Engineer: This site asks a binder to cover greasy helix and strand surfaces while satisfying the polar and charged groups around them. The target is an Mce-associated membrane protein from Gordonia, and the binder is a nanobody, numbered sequentially along its chain.

Target: MTTTEAATEAATEPAGREPDVAETGTRRRLLHRVLLWPAGLTVRMRRIVVGVLAAVTIAGTGTLGYVWWAAASADADVAAGQSALASARRDVPQLLSYDYRTIDQAFPEAAKTLLTGKFLTEYTELGASVIQPAAKRDDIVTKAEVVEASVVSAKADAVTVLLFVNQTTTSKGMEGPRLDGSRVRVDLTKDGDSWKISEFVPV

Starting nanobody: QLQLVESGGGLVQAGGSLRLSCTASGSADYMGWFRQGPGKEREFVAVIDTSDGSTYYVDSVKGRFTISRDNAKNTLYLQMNSLKSEDTAVYYCAAIRFHGGIPTAYWGKGTRVTVSS

Modelled complex:
Amino acid sequence: MTTTEAATEAATEPAGREPDVAETGTRRRLLHRVLLWPAGLTVRMRRIVVGVLAAVTIAGTGTLGYVWWAAASADADVAAGQSALASARRDVPQLLSYDYRTIDQAFPEAAKTLLTGKFLTEYTELGASVIQPAAKRDDIVTKAEVVEASVVSAKADAVTVLLFVNQTTTSKGMEGPRLDGSRVRVDLTKDGDSWKISEFVPV
Amino acid sequence: QLQLVESGGGLVQAGGSLRLSCTASGSADYMGWFRQGPGKEREFVAVIDTSDGSTYYVDSVKGRFTISRDNAKNTLYLQMNSLKSEDTAVYYCAAIRFHGGIPTAYWGKGTRVTVSS
């Protein structure tokens, strides 16, 4: 006869007697409860215990899966932020630099390449109605550079950045270059493998 | 920031005239009109440079539409003559400010113009 858990139950002593003990002894009954507890469970109690263990296992597995997915999503969001920031630092100067000699071709092409959505349409119309005529009238040359840049928010497919931009402008009738500094909020969306600018607002 | 309120839209018969107004809450470097017809994208109509009064028009409205501005009232006008059914649209007032070299457009809510044949 095997006493299954005398050692596991940490030196509990089987109260031995050849004895009748099916219904005997207070001490025997308490020991039986401890040692035979799993075997003494009803079918209903075993179903409940198995159900609870299954639920805990499912919840634990689901929690680990969620944590893994959340960590991977956060890594993707950070990478998107860095990628979009790099795109904005490269692309915003192209939008804000122009030369009256080439602007009729260069401005629409830059907008088409770098912008998307409603903003592409609006900025193209602003270029045709305002920027291009004014530049040609006054022989305007503008060069832009990004002096500081930071990510404001990032998701895998949508990033907002803040840029500090300096522009140097020359025009006819002006003595020497004019330097302008601006802060710009830029919203970018993923378009295939590249970032496009969907909004561009001074702040 | 800059608020724009349009008025003057309505129903008019083809060949008729209508005058749109837009009052701005502050100054702008350029002011203009855009329109969006049924099922179409918004398109440029006319713009005025507020510094020297220079005007620019889309070809389809040249000779029929006149943009003007009342400096004292900070109000932009669009006089629309010889209206055609193709001119049916929501007309938006726009103001353009340059912050340094950075242009920003501000838009009104629009006023509806319907030209009946």

Analyst: Every structure and binding change discussed here is computed, not measured.

Engineer: The binder's Ile96 rests on target Leu126, and its Ile102 on target Leu96, Ser182, Val184, Phe200 and Pro202. Is I96Y/I102F going to bind worse?

Analyst: Yes, it is predicted to, and no reliable pose emerges. The rings may be too bulky, though neither replacement is isolated.

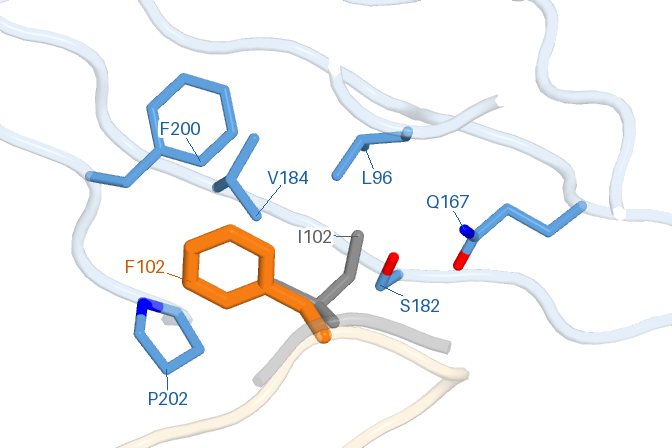
I102F, with the old side chain gray, the new orange, and target residues including Leu96 and Phe200 blue. Dashes in these pictures mark polar contacts in a single prediction; the text goes by what most predictions agree on, which may be fewer bonds.

Engineer: Binder Tyr30 touches target Val130, and Asp49 forms a salt bridge with target Arg137. Is Y30L/D49L likely to strengthen binding?

Analyst: No, it probably weakens it greatly, and the modelled pose is uncertain. Leucines offer neither the ring's reach nor the charge, and either loss could matter.

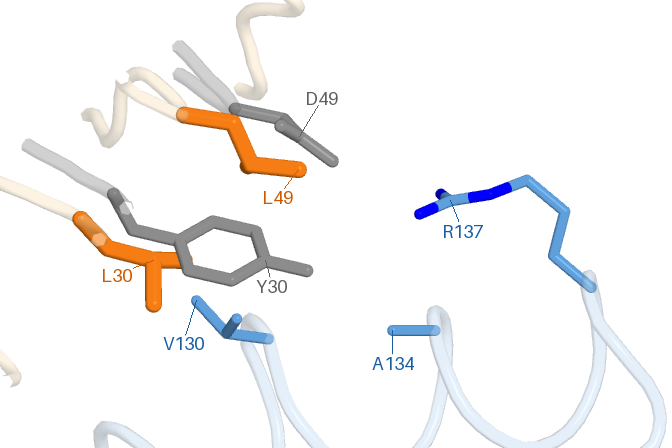
Y30L/D49L beside target Val130, Ala134 and Arg137.

Engineer: Binder Gly100 only grazes target Asp180 and Ser182. Is G100L expected to enhance or reduce affinity?

Analyst: It is expected to enhance it, and becomes the working design. Leu100 meets target Leu96, Val165, Gln167 and Ser182, with a backbone hydrogen bond to Gln167. Binder Phe98 gains target Ile131, while Ile102 trades target Val184 and Pro202 for Leu95. Leucine probably fills space against the strands and reseats the loop.

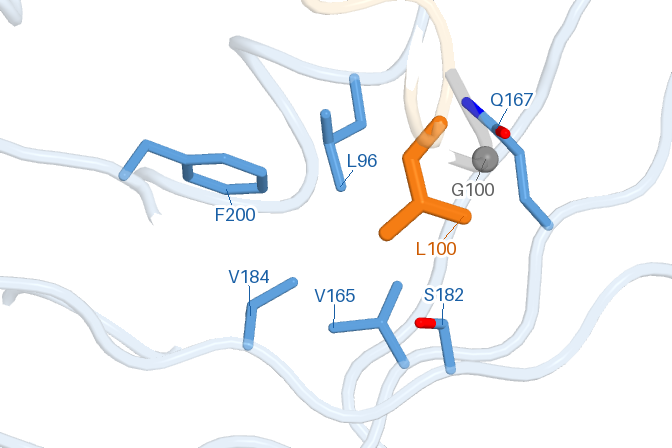
G100L near target Leu96, Val165 and Gln167, with the old binder laid onto the new pose.

Engineer: Binder His99 hydrogen-bonds to target Ser182 and touches Pro202. Does H99K/L100G, which also takes that leucine off the strands, damage the interface?

Analyst: Yes, predicted binding suffers. Lys99 bonds to the backbone of target Val203 instead, Gly100 makes little contact, and Ile102 loses target Leu95 and Phe119 while regaining Pro202. Losing leucine plausibly contributes; lysine's share is unclear.

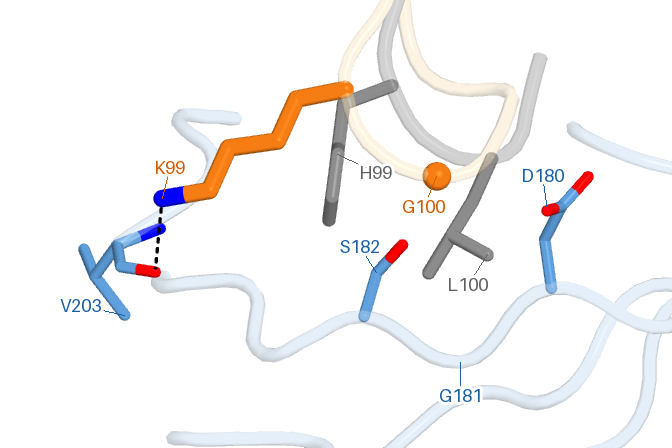
H99K/L100G near target Ser182 and Val203, with the old binder laid onto the new pose.

Engineer: Target Arg137 takes a salt bridge from binder Asp49 and a hydrogen bond from Ser54. Is D49F/S54D a better binder than the working design?

Analyst: No, it is predicted to be poorer. Phe49 lies against target Ala134 and Arg137, and Asp54 takes over the salt bridge. The charge's placement may matter, or the ring may suit this polar spot badly.

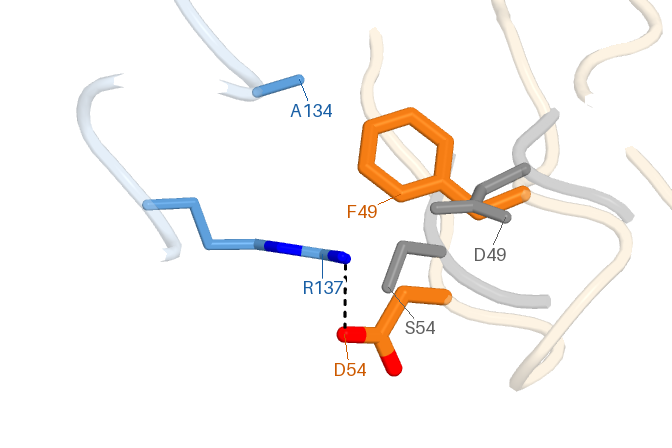
D49F/S54D beside target Ala134 and Arg137.

Engineer: Binder Ile102 now sits among target Leu95, Leu96, Phe119, Tyr123 and Phe200. Is I102W going to bind worse?

Analyst: Yes, far worse in the prediction. Trp102 keeps all those partners except Phe119, and binder Pro103 loses target Tyr123. The pocket seems too tight to seat an indole comfortably.

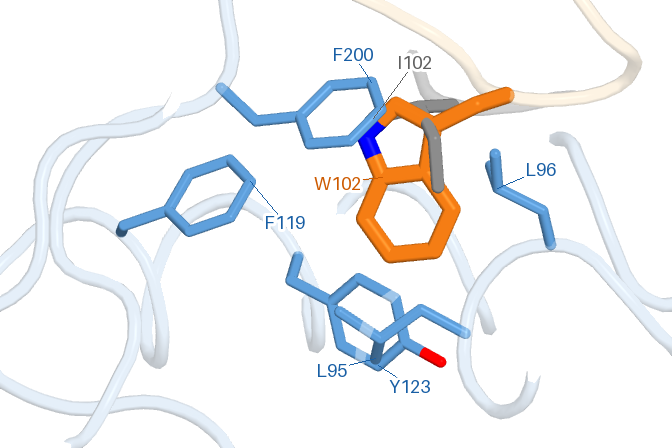
I102W among target Leu95, Phe119, Tyr123 and Phe200.

Engineer: Is S54T, at the binder serine bonded to target Arg137, likely to strengthen binding?

Analyst: No, it is predicted to be about neutral, so serine stays. Threonine's hydroxyl makes the same hydrogen bond, which probably explains the tie.

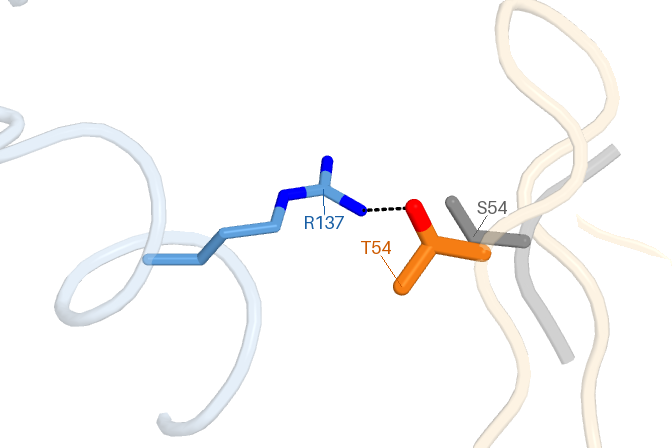
S54T beside target Arg137.

Engineer: I102F alone replaces the isoleucine in the target's pocket of leucines and aromatics. Should I expect enhanced or reduced affinity?

Analyst: Expect it to be sharply reduced, with no dependable pose. Alongside tryptophan, this suggests that shape matters here as well as hydrophobicity.

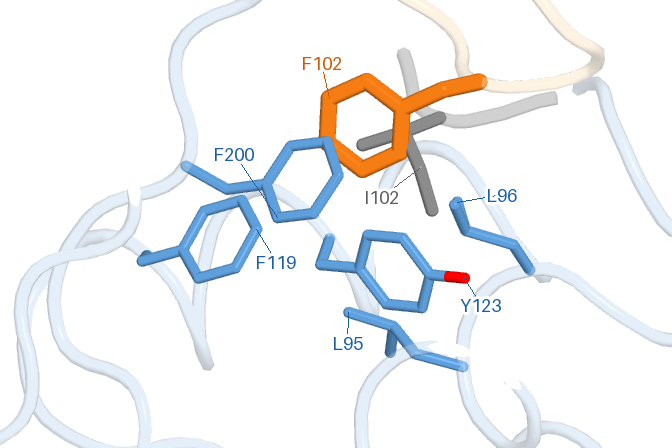
I102F among target Leu95, Leu96, Phe119 and Tyr123.

Engineer: Binder His99 and Leu100 hold the target strands around Ser182 and Gln167. Can you tell me whether H99Y/L100N damages the interface?

Analyst: Yes, computed binding suffers badly, and the binder cannot be placed with confidence. Tyrosine may not reproduce histidine's hydrogen bond, and polar asparagine may poorly replace leucine's packing.

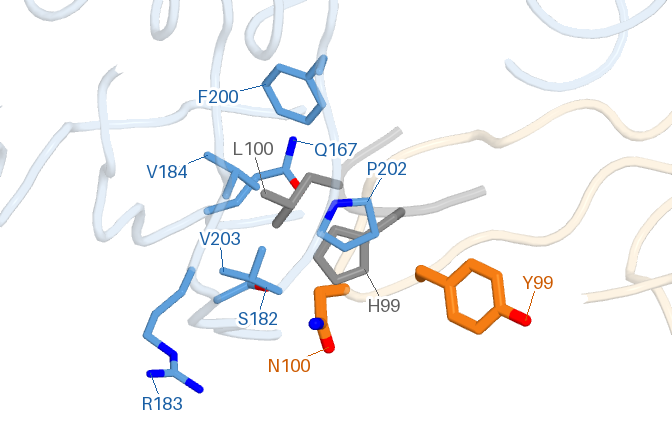
H99Y/L100N laid onto the earlier design's pose, near target Gln167, Ser182 and Pro202.

Engineer: H99M changes only the histidine against target Ser182 and Pro202. Is that a better binder?

Analyst: No, it is modelled as poorer. Met99 still touches Pro202 but loses the Ser182 hydrogen bond, suggesting that packing alone is insufficient here.

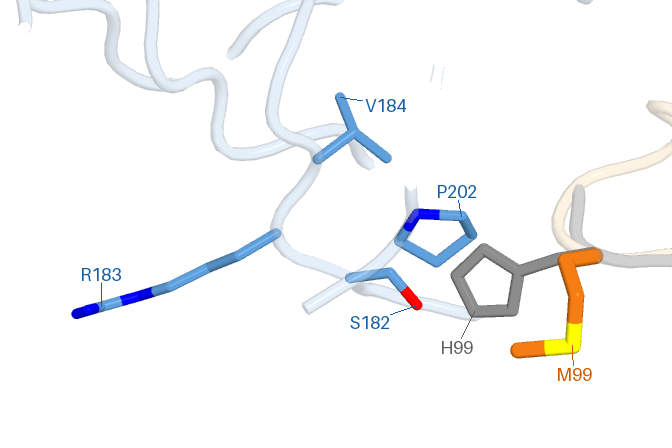
H99M beside target Ser182 and Pro202.

Engineer: Binder Val47 touches target Val130. Is V47Q/H99M, again replacing that histidine, going to bind worse?

Analyst: Yes, it is predicted to be much worse, without a trustworthy pose. The drop exceeds that of H99M alone, perhaps because glutamine puts an amide against a nonpolar surface.

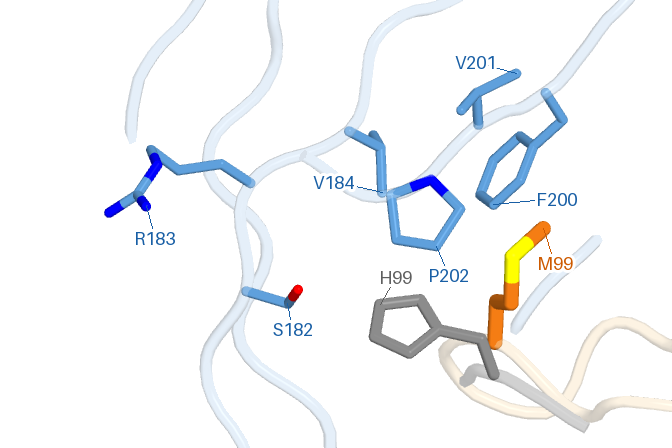
H99M near target Ser182, Val184 and Pro202.

Engineer: With binder Tyr30 on target Val130 and Ser54 bonded to target Arg137, is Y30I/S54T likely to strengthen binding?

Analyst: No, predicted binding weakens greatly. Thr54 keeps the hydrogen bond, but Ile30 scarcely reaches Val130, probably because it is shorter.

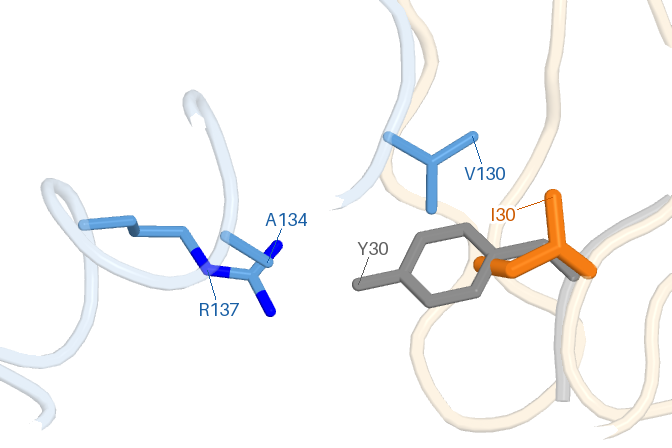
Y30I near target Val130, Ala134 and Arg137.

Engineer: And Y30I alone, replacing the ring on target Val130: enhancing or reducing?

Analyst: It is expected to reduce affinity. Ile30 again hardly touches Val130, supporting a need for reach. The contacts don't explain why the pair with S54T fares worse still.

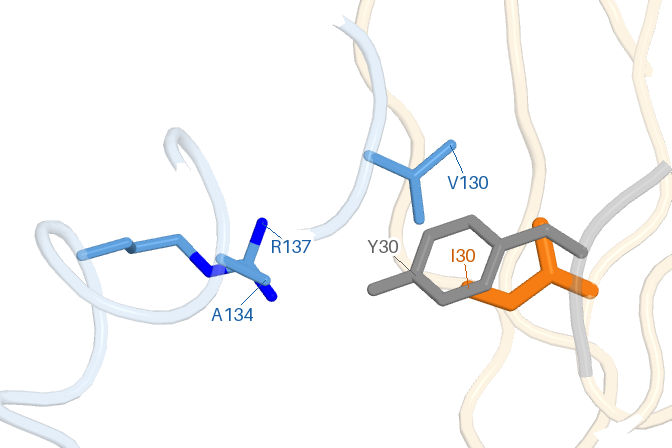
Y30I beside target Val130 and Ala134.

Engineer: Binder Pro103 nestles against target Tyr123, Leu126 and Ile131, while His99 bonds to target Ser182. Does H99S/P103M damage the interface?

Analyst: Yes, modelled binding suffers severely, and no convincing pose remains. Serine may be too short, and removing proline may loosen the loop, but their effects cannot be separated.

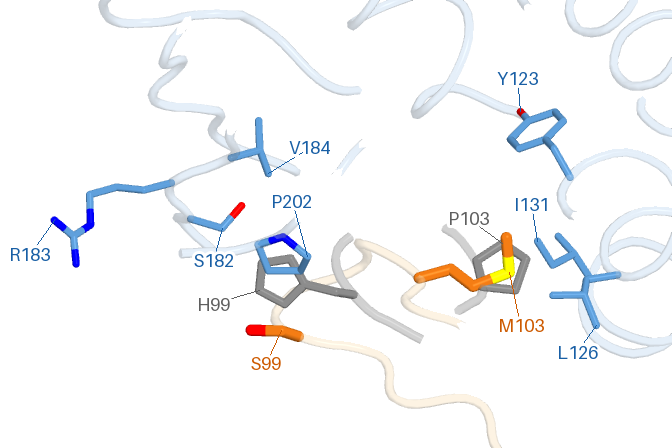
H99S/P103M near target Tyr123, Leu126, Ile131 and Ser182.

Engineer: Binder Thr104 has no consistent target contact, and Ala105 only brushes target Glu122 and Leu126. Is T104K/A105G a better binder?

Analyst: Yes, it is predicted to be better, and both replacements join the working design. Gly105 makes a backbone hydrogen bond to Glu122, while binder Trp107 loses its bond to that glutamate and gains contact with Leu126. Lys104 merely skims both target residues. Glycine may let the backbone approach, and lysine may add charge attraction; neither is isolated.

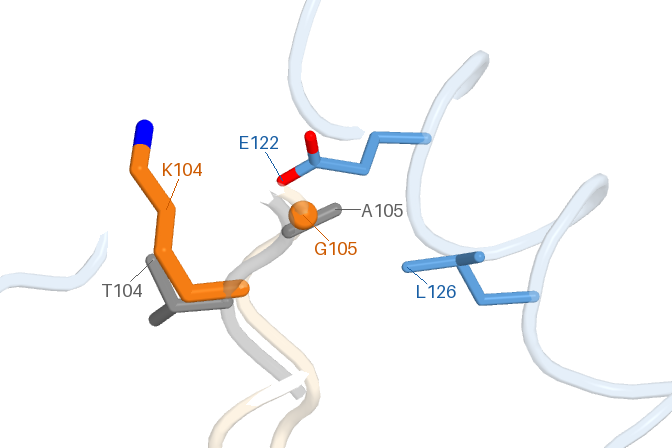
T104K/A105G beside target Glu122 and Leu126.

Engineer: Binder Ser54 now only grazes target Arg137, and Phe98 lies on target Val130 and Ile131. Is S54T/F98V expected to enhance or reduce affinity?

Analyst: It is expected to enhance it greatly, and both are carried forward. Thr54 hydrogen-bonds to Arg137 and leans against it, Val98 keeps Ile131, and binder Val47 regains contact with Val130. A smaller residue at 98 may let the target helix settle closer. S54T alone is neutral in an earlier design, but the surroundings differ, so the credit stays with the pair.

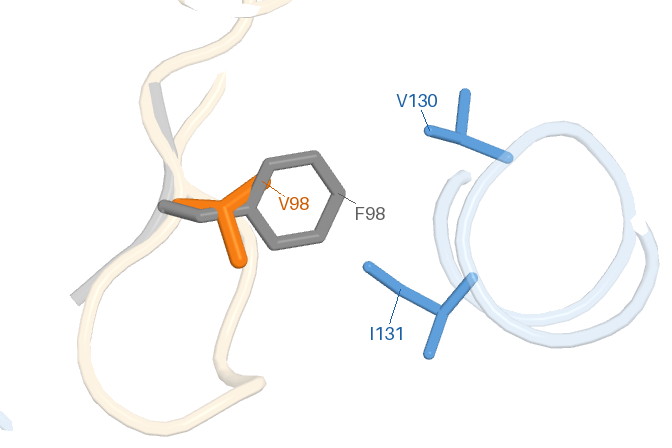
F98V beside target Val130 and Ile131.

Engineer: Binder Tyr30 and Val47 both touch target Val130. Is Y30K/V47L going to bind worse?

Analyst: Yes, the prediction is worse. Both new residues touch Val130, as does binder Ile96 now, but Asp49 loses its salt bridge to target Arg137. Lysine's charge may disturb that pairing, or leucine may shift the fit.

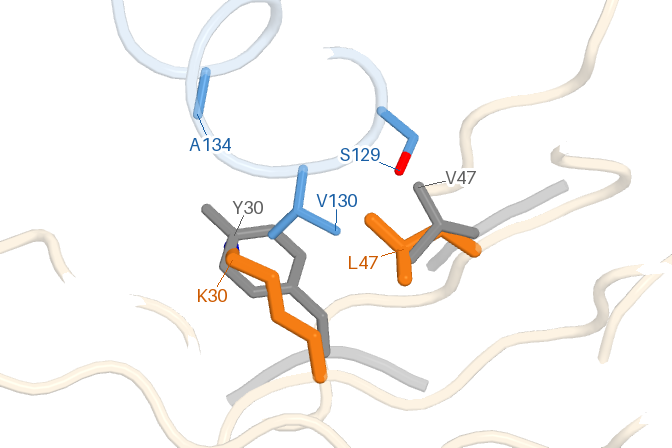
Y30K/V47L near target Ser129, Val130 and Ala134.

Engineer: Which design comes out best, and what does this target want?

Analyst: The best carries S54T/F98V/G100L/T104K/A105G. It is predicted to bind far better than the start, with a confidently modelled interface.

Its sequence: QLQLVESGGGLVQAGGSLRLSCTASGSADYMGWFRQGPGKEREFVAVIDTSDGTTYYVDSVKGRFTISRDNAKNTLYLQMNSLKSEDTAVYYCAAIRVHLGIPKGYWGKGTRVTVSS

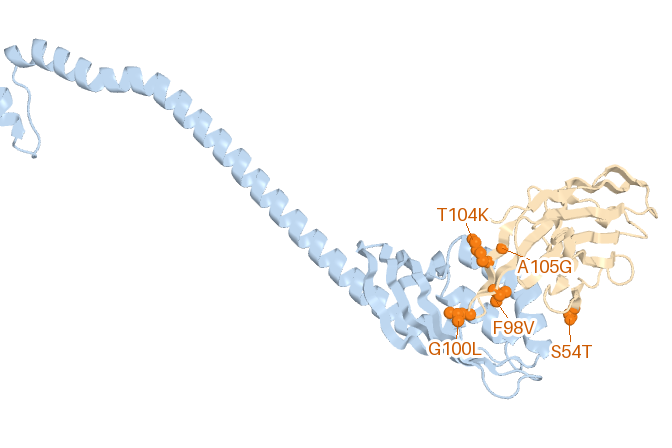
The whole complex, target pale blue and binder pale orange, with side chains that differ from the start as orange spheres.

The predictions favor a binder loop with closely fitted nonpolar side chains: Leu100 against the strands, Ile102 in the pocket, and Pro103 and Val98 against target Ile131. Hydrogen bonds flank it, from binder His99 to target Ser182 and from the backbones of binder Leu100 and Gly105 to target Gln167 and Glu122, respectively.

Along the target's helical face, they favor binder Tyr30 and Val47 on target Val130, and acidic or hydroxyl groups around target Arg137, supplied by binder Asp49, Asp52, Thr54 and Tyr56. They disfavor aromatic bulk at binder position 102, shortening Tyr30 and giving up His99's hydrogen bond. Every variant that loses Asp49's salt bridge also fares worse, though that evidence comes only from paired replacements.